Reading a nanobody's interface with a MerR-type protein

The starting design is a nanobody modelled with its CDR loops against the helices and loops of a bacterial HTH MerR-type domain-containing protein. All structures here are computed, and every verdict on binding comes from a prediction, not a measurement.

Target: MNQNDFKIGDLARATGTKVVTIRYYEKIGLLPPPGRSPGNYRSYNKAALDRLRFIRRCRGLGFPLDQIRELLDLAADVARPCAEVDAITATHLQEVERKIADLKALAAELRQISQTCTGGGTISNCRILNAMTSD

Starting nanobody: QVKLQESGGGLVQPGGSLRLSCASSVPILTIDVMGWYRQAPGKQRELVAGITRAGFTDYADSVKGRFTISRDDAKNTVFLQMNSLTTEDTAVYYCNAEKHEGIEMRDYWGQGTQVTVSS

Structure prediction before any mutation:
């Protein structure tokens, strides 16, 4: 049973990732170059599948590609201390949590502005417009 | 919720050209990947061309050099320029968009536009 000979279409289906995205990740070095099977098609193994699943998960969590590359490089260095990986992960988590807090604060501000301007008045009576024009 | 509307299909003679358009109800700058697929009668739907948000493009071997995918962010539209058409290009062409919605990636499909290449 050879689970290490995936065509690019199989990899795309297994990970929910478009073929163009897989090819893009190969071009920018986020995925290593694929092997070639006897039919001269791209051949991917379980490691490629797992790596792409990791990339897709991080993308879904909002990590930019540069941060994903850093995490992948850390994971590939098996001699690297676990504490170093924990610190980098904690830094990225802190950044994500800060962005969530900022977005929640912005949403609260927008919600309050929207509630203070609830209907069609004149422009002079629109609190949304007045709030946006004052500092 | 992304709505996609294809247009530009039709009947064309071999060697001719068509340009397909796919209009999006949301800014395509918020869409991670867009692409064109086609399905000929009795065959499975196949990828024709794709374009990432970064502008990287990829093509099926059967259309490489003849077809060009492009995007116009201001018009929220993705195009497929199809040149040197053959009868093997006859199919329903579908637009596809893949977009983040929170932590989930979702696919959206248009209803398709018919392309018929016949002498």
């Amino acid at each position: 049973m050879n689970q290490n000979d995936f065509k690019i279409g199989d990899l795309a289906r297994a990970t929910g990732t478009k073929v163009v995205t897989i090819r893009y990740y190969e071009k920018i070095g986020l995925l290593p170059p694929p092997g070639r099977s006897p039919g001269n098609y791209r051949s991917y193994n379980k490691a490629a599948l797992d790596r792409l699943r990791f990339i897709r998960r991080c993308r879904g969590l909002g990590f930019p590609l540069d941060q994903i590359r850093e995490l992948l490089d850390l994971a590939a260095d098996v001699a690297r201390p676990c504490a170093e990986v924990d610190a980098i992960t904690a830094t990225h988590l802190q950044e994500v949590e800060r962005k969530i807090a900022d977005l929640k604060a912005l949403a609260a501000e927008l919600r309050q502005i929207s509630q203070t301007c609830t209907g069609g008045g004149t422009i002079s009576n629109c609190r949304i417009l007045n709030a946006m024009t004052s500092d | 919720q992304v709505k996609l509307q294809e247009s530009g299909g039709g009947l064309v003679q071999p060697g001719g050209s068509l340009r397909l358009s796919c209009a999006s109800s949301v800014p395509i700058l918020t869409i991670d990947v867009m692409g064109w697929y086609r399905q000929a009668p009795g065959k499975q739907r196949e990828l024709v061309a794709g374009i990432t948000r970064a502008g990287f493009t990829d093509y099926a071997d059967s259309v490489k050099g003849r077809f060009t995918i492009s995007r116009d962010d201001a018009k929220n539209t993705v195009f497929l320029q199809m040149n040197s058409l053959t009868t093997e290009d006859t199919a329903v062409y579908y637009c596809n968009a893949e977009k983040h919605e929170g932590i989930e990636m979702r696919d959206y499909w248009g209803q398709g536009t018919q392309v018929t290449v016949s002498s």

Residues are numbered sequentially along each chain, not by an antibody scheme. The nanobody's CDR2 lies against the target's Val20, Arg23, Tyr24 and Lys27, with framework Leu47 on Val19. Its CDR1 and CDR3 meet the target's Lys18 and Arg59. Mutations are always in the nanobody, and each candidate is built from and compared with the best design so far.

Thr52 in CDR2 rests on the target's Val20 and Tyr24. Is Thr52Asp predicted to improve binding or spoil it? It tends to spoil it, so the starting design stays. No reliable pose emerges, perhaps because a charge is costly to bury against these largely nonpolar side chains.

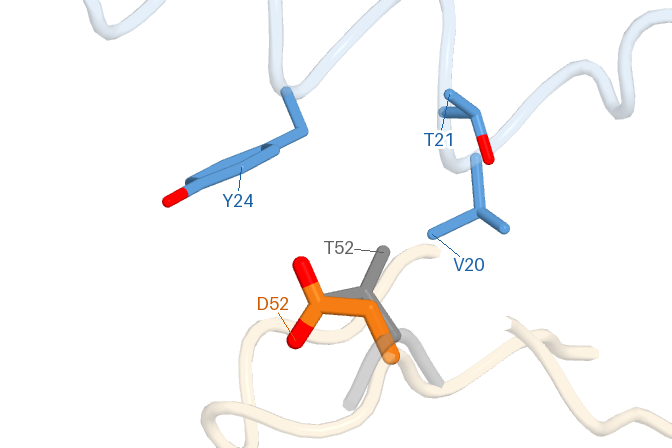
Thr52Asp, laid onto the earlier pose near Val20, Thr21 and Tyr24, with the old side chain gray, the new one orange and target residues blue. Dashes in these pictures mark polar contacts in a single prediction; the text follows the consensus of the predictions, so the two can differ.

Met105 in CDR3 only grazes the target's Arg56. Should we expect a stronger or a weaker binder from Met105Phe? A stronger one, and the mutation is kept. Phe105 lies against Arg56 and Arg59, and the nanobody's Glu98 gains a salt bridge to Arg56, though His100 stops packing on Arg59. A flat aromatic ring probably suits the arginines' long stems and planar, charged tips.

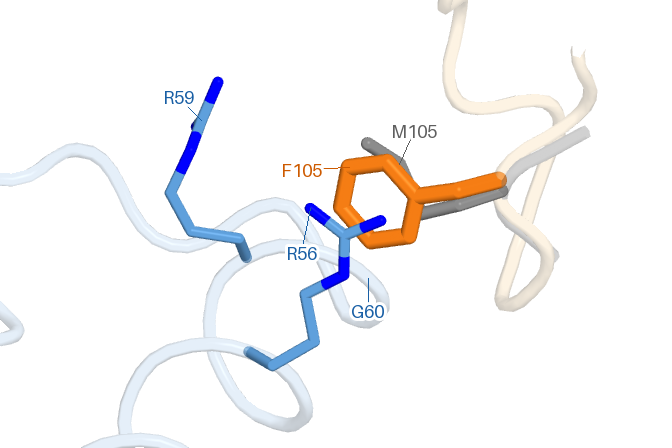
Met105Phe with the target's Arg56, Arg59 and Gly60.

Asn96 in CDR3 hydrogen-bonds to the target's Lys18, while Phe105 covers the two arginines. Do Asn96Asp and Phe105Leu together make a better or a worse predicted binder? A worse one. Asp96 forms a salt bridge with Lys18, but Leu105 reaches only Arg56. The lost packing may outweigh the new charge pair, though the two effects cannot be separated.

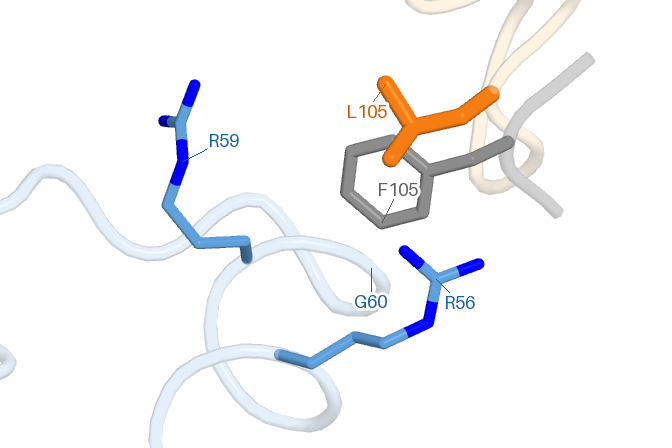
Phe105Leu with the target's Arg56, Arg59 and Gly60.

Thr57 in CDR2 brushes the target's Val20. Does Thr57Ala help or harm predicted binding? It seems to do neither, and Thr57 stays. Alanine makes the same faint contact, suggesting that this side chain contributes little.

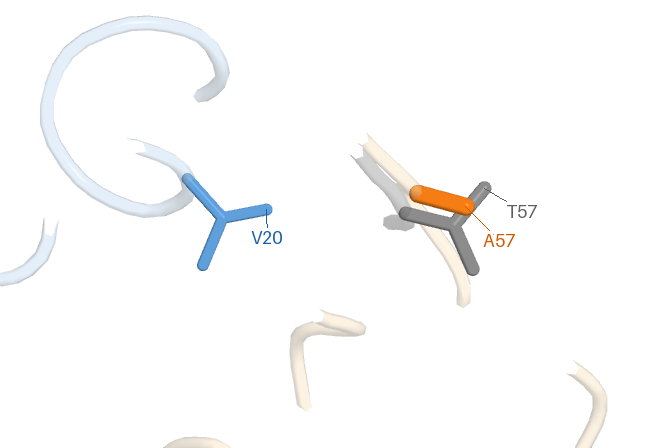
Thr57Ala beside the target's Val20.

Thr52 sits on the target's Val20 and Tyr24, and nearby Ala54 also meets Tyr24. With Thr52Leu and Ala54Val, is the modelled binder stronger or weaker? Stronger, and both mutations are carried forward. Leu52 adds Thr21 to its contacts, Val54 stays on Tyr24, and Leu47 rests on Val19 as it did at the start. Larger nonpolar side chains probably fill this patch more fully, but neither can take the credit alone.

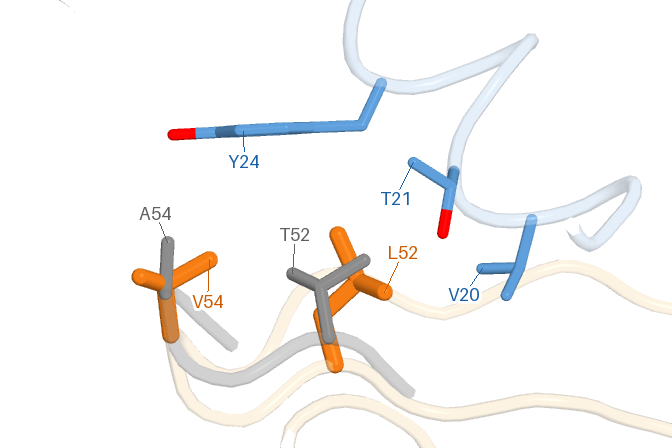
Thr52Leu and Ala54Val with the target's Val20, Thr21 and Tyr24.

Phe105 now spans the target's Arg56, Arg59 and Gly60. Would Phe105Val give a better or a worse binder in the prediction? A worse one. Valine hardly reaches Arg56, and the nanobody's His100 loses the packing it now has on Gly60. The ring seems both to supply contact and to steady its loop.

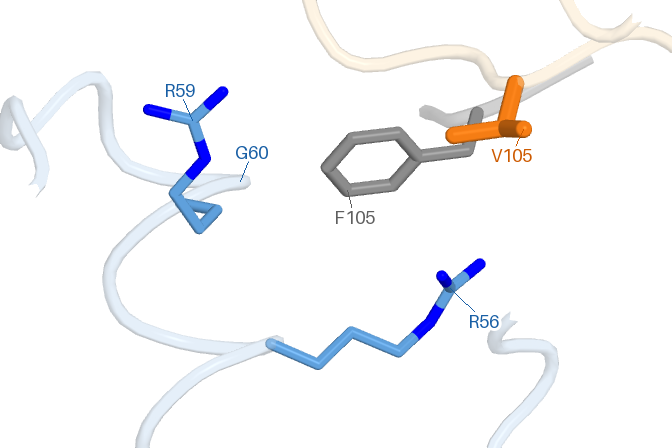
Phe105Val with the target's Arg56, Arg59 and Gly60.

In CDR3, Ile103 skims the target's Gly60 and Asp107 forms a salt bridge with Lys18. Are Ile103Gln and Asp107Tyr expected to improve binding or spoil it? They tend to spoil it. Gln103 remains marginal. Tyr107 packs against Lys18 and hydrogen-bonds to Arg56 and the Gly16 backbone, while the nanobody's Tyr37 gains a hydrogen bond to Lys18. These gains may not repay the lost charge pair, although Gln103 could share the blame.

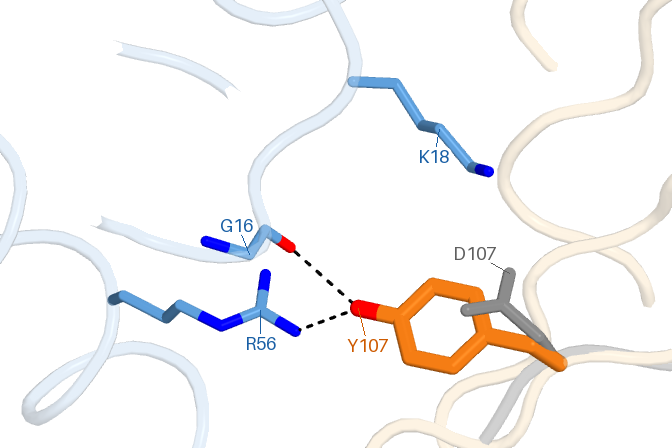
Asp107Tyr with the target's Gly16, Lys18 and Arg56.

Asp32 in CDR1 makes a salt bridge with the target's Arg59. Is the Asp32Ile variant predicted to be stronger or weaker? Neither; it is about equivalent and is not adopted. Isoleucine keeps only a glancing contact with Arg59. The bridge apparently adds little, perhaps because water competes for both charges.

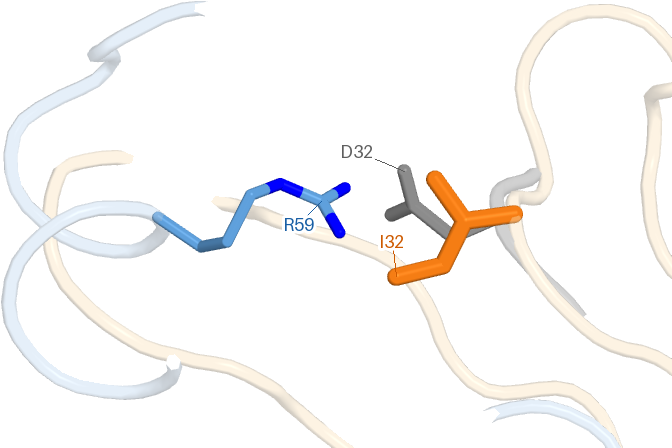
Asp32Ile beside the target's Arg59.

Phe56 in CDR2 nestles among the target's Val20, Arg23, Tyr24 and Lys27. Does Phe56Tyr make the modelled binder better or worse? It stays comparable, and Phe56 remains. Tyrosine meets the same residues, so the shared ring probably does the work.

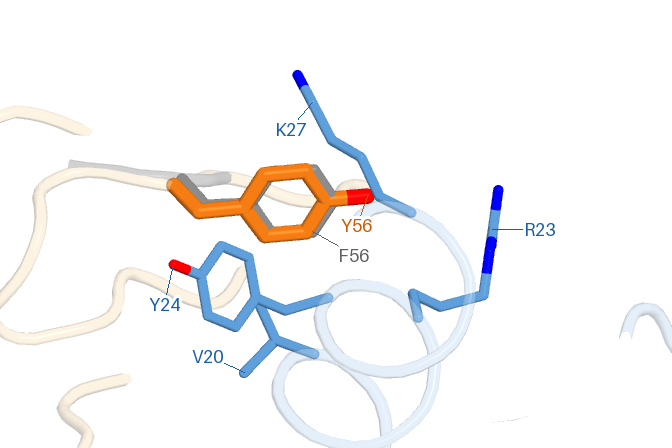
Phe56Tyr with the target's Val20, Arg23, Tyr24 and Lys27.

Val54 leans on the target's Tyr24, and Phe105 on Arg56, Arg59 and Gly60. Does restoring the original residues, through Val54Ala and Phe105Met, help or harm predicted binding? It harms it greatly. Neither residue holds a consistent contact, Leu52 leaves the target's Thr21, and His100 no longer packs on Gly60. Loosening two loops at once is the likely cause.

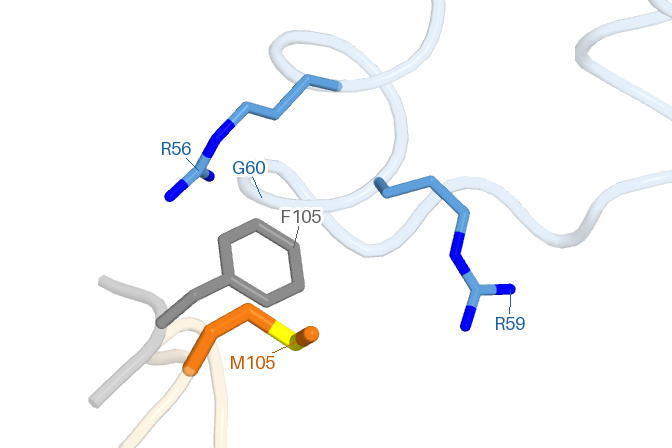
Phe105Met with the target's Arg56, Arg59 and Gly60.

Gly50 in CDR2 lies just within reach of the target's Val20. Should Gly50Phe yield a stronger or a weaker predicted binder? A far weaker one, with no dependable pose. Glycine's light contact need not mean spare room, and a ring here probably crowds the interface.

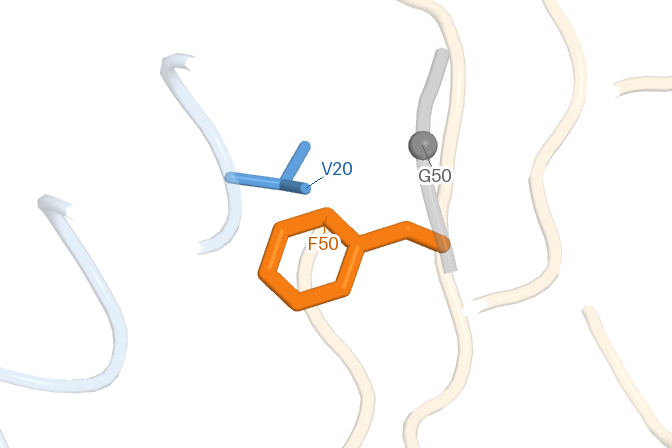
Gly50Phe beside the target's Val20.

Ile51 in CDR2 grazes the target's Val20, while Glu98 lies against Lys18 and pairs with Arg56. Are Ile51Trp and Glu98Tyr expected to give a better or a worse binder? A much worse one, which cannot be placed with confidence. Added bulk or the lost negative charge could be responsible, but there are no contacts to tell us which.

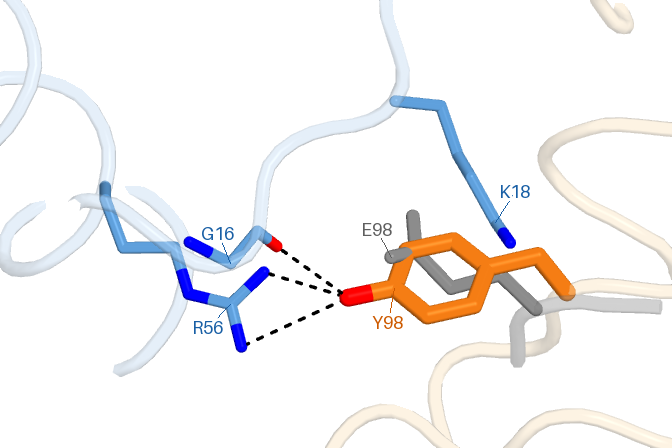
Glu98Tyr with the target's Gly16, Lys18 and Arg56.

Ile103 lightly touches the target's Gly60, which Phe105 covers along with both arginines. Do Ile103Leu and Phe105Leu improve or spoil computed binding? They tend to spoil it. Leu103 stays peripheral, Leu105 only brushes Arg56, and the packing of Leu52 on Thr21 and His100 on Gly60 disappears. The resemblance to Phe105Val points toward the missing ring.

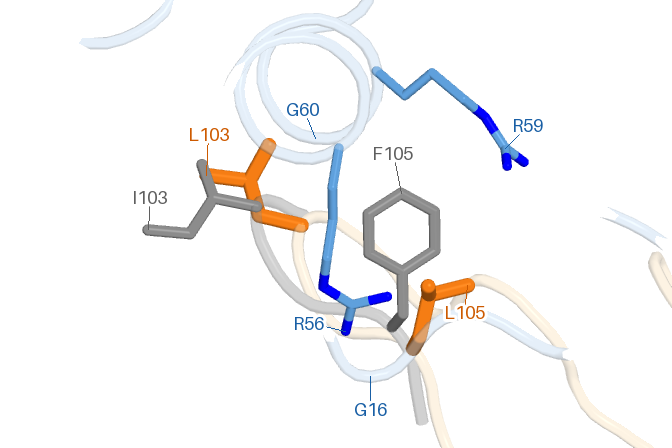
Ile103Leu and Phe105Leu with the target's Gly16, Arg56, Arg59 and Gly60.

Asn96 offers a hydrogen bond to the target's Lys18, and Phe105 sits over Arg56, Arg59 and Gly60. Is a candidate with Asn96Trp and Phe105Gln predicted to be stronger or weaker? Far weaker. Trp96 packs against Lys18 without the hydrogen bond, and the nanobody's Val33 loses its contact with that lysine. Gln105 merely skims Gly16 and Arg56. Both mutations plausibly contribute.

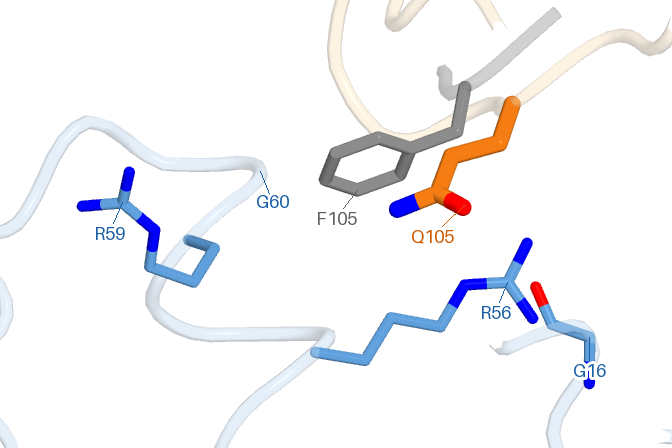
Phe105Gln with the target's Gly16, Arg56, Arg59 and Gly60.

Val54 contacts the target's Tyr24, and Phe105 the patch around Arg59. Will Val54Leu with Phe105Ala make the modelled binder better or worse? Worse. Leu54, despite its size, scarcely meets Tyr24. Ala105 scarcely meets Arg56, and His100 again loses its packing on Gly60. Removing the ring may be explanation enough, so leucine's own effect is uncertain.

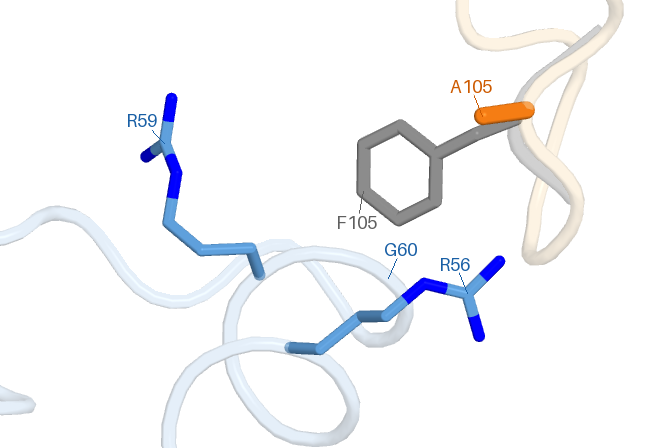
Phe105Ala with the target's Arg56, Arg59 and Gly60.

Phe56 lies on the target's helix from Val20 to Lys27, while His100 packs on Gly60 and hydrogen-bonds to its backbone. Do Phe56Leu and His100Trp help or harm predicted binding? They harm it severely, leaving no trustworthy pose. Leucine may cover the helix poorly, or tryptophan may be too large beside Gly60.

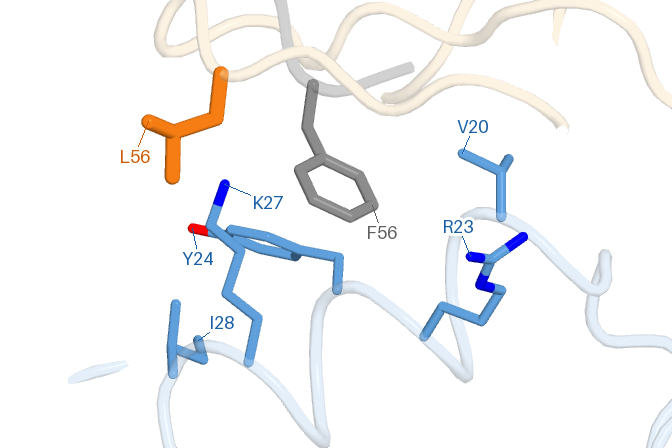
Phe56Leu with the target's Val20, Arg23, Tyr24, Lys27 and Ile28.

Asp58 in CDR2 packs on the target's Val20 and Arg23 and forms a salt bridge with the latter; Phe105 rests on Arg56, Arg59 and Gly60. Should we expect Asp58Glu with Phe105Ile to be stronger or weaker? Weaker. Glu58 preserves the aspartate's contacts, but Ile105 only grazes Arg56, and Leu52 and His100 stop packing on Thr21 and Gly60, respectively. Position 105 is the likelier cause.

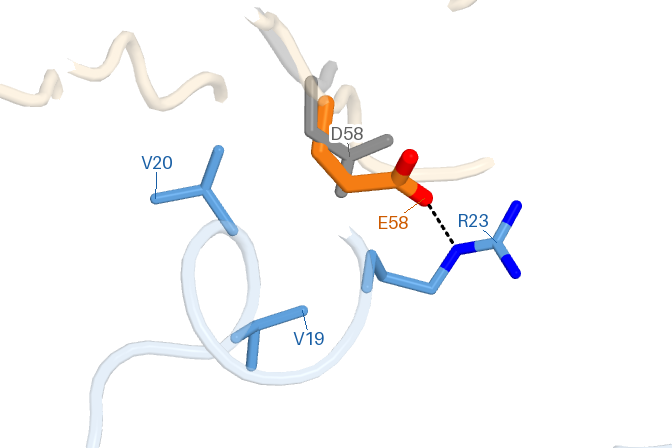
Asp58Glu with the target's Val19, Val20 and Arg23.

Gly50 is close to the target's Val20, and Asp58 touches Val20 and pairs with Arg23. Do Gly50Phe and Asp58Glu make a better or a worse predicted binder? A far worse one, without a credible pose. Gly50Phe did the same alone, so crowding probably explains it, and we learn little about Glu58.

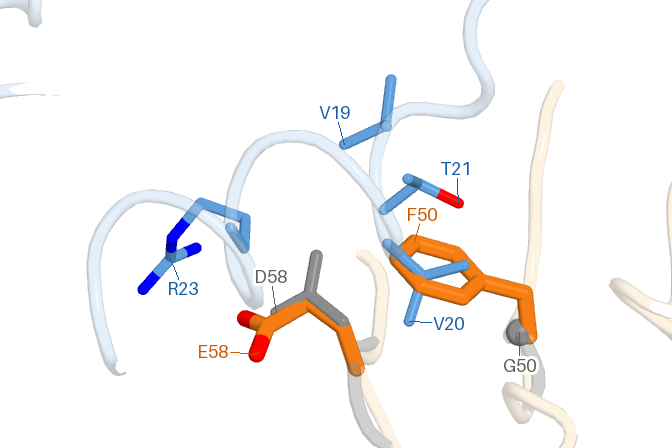
Gly50Phe and Asp58Glu, laid onto the earlier pose near the target's Val19, Val20, Thr21 and Arg23.

The best design overall carries Thr52Leu, Ala54Val and Met105Phe. It is predicted to bind far better than the starting nanobody, with moderate confidence in the modelled interface.

Final nanobody: QVKLQESGGGLVQPGGSLRLSCASSVPILTIDVMGWYRQAPGKQRELVAGILRVGFTDYADSVKGRFTISRDDAKNTVFLQMNSLTTEDTAVYYCNAEKHEGIEFRDYWGQGTQVTVSS

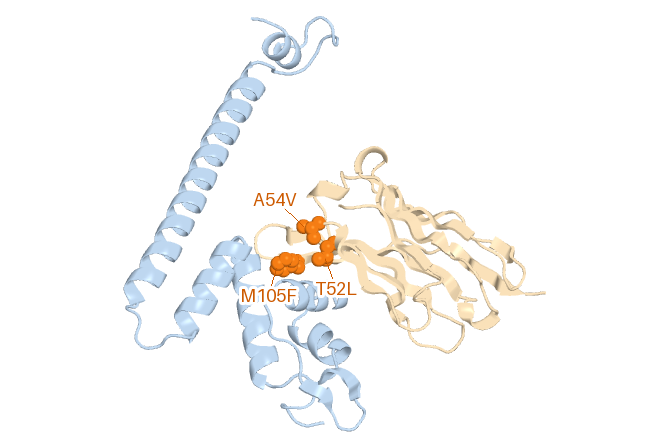
The final complex, with the target pale blue, the nanobody pale orange and side chains that differ from the start as orange spheres.

For this target, the predictions favor two well-packed patches. Against its Val20, Thr21 and Tyr24, they favor nonpolar Leu52 and Val54 together, beside an aromatic residue at 56, either phenylalanine or tyrosine. Against its Arg56, Arg59 and Gly60, they favor phenylalanine at 105; every candidate that replaced it fared worse.

Around these patches, the favored design answers the target's positive charges, with Asp58 at Arg23, Glu98 at Arg56, and Asp107 and neutral Asn96 at Lys18, while His100 bonds to the Gly60 backbone. These residues were changed only alongside others, so their individual worth is uncertain. Positions 32 and 57 each tolerated the substitution tried. The predictions argue against a negative charge at 52, a bulky ring at 50, and giving up the ring at 105.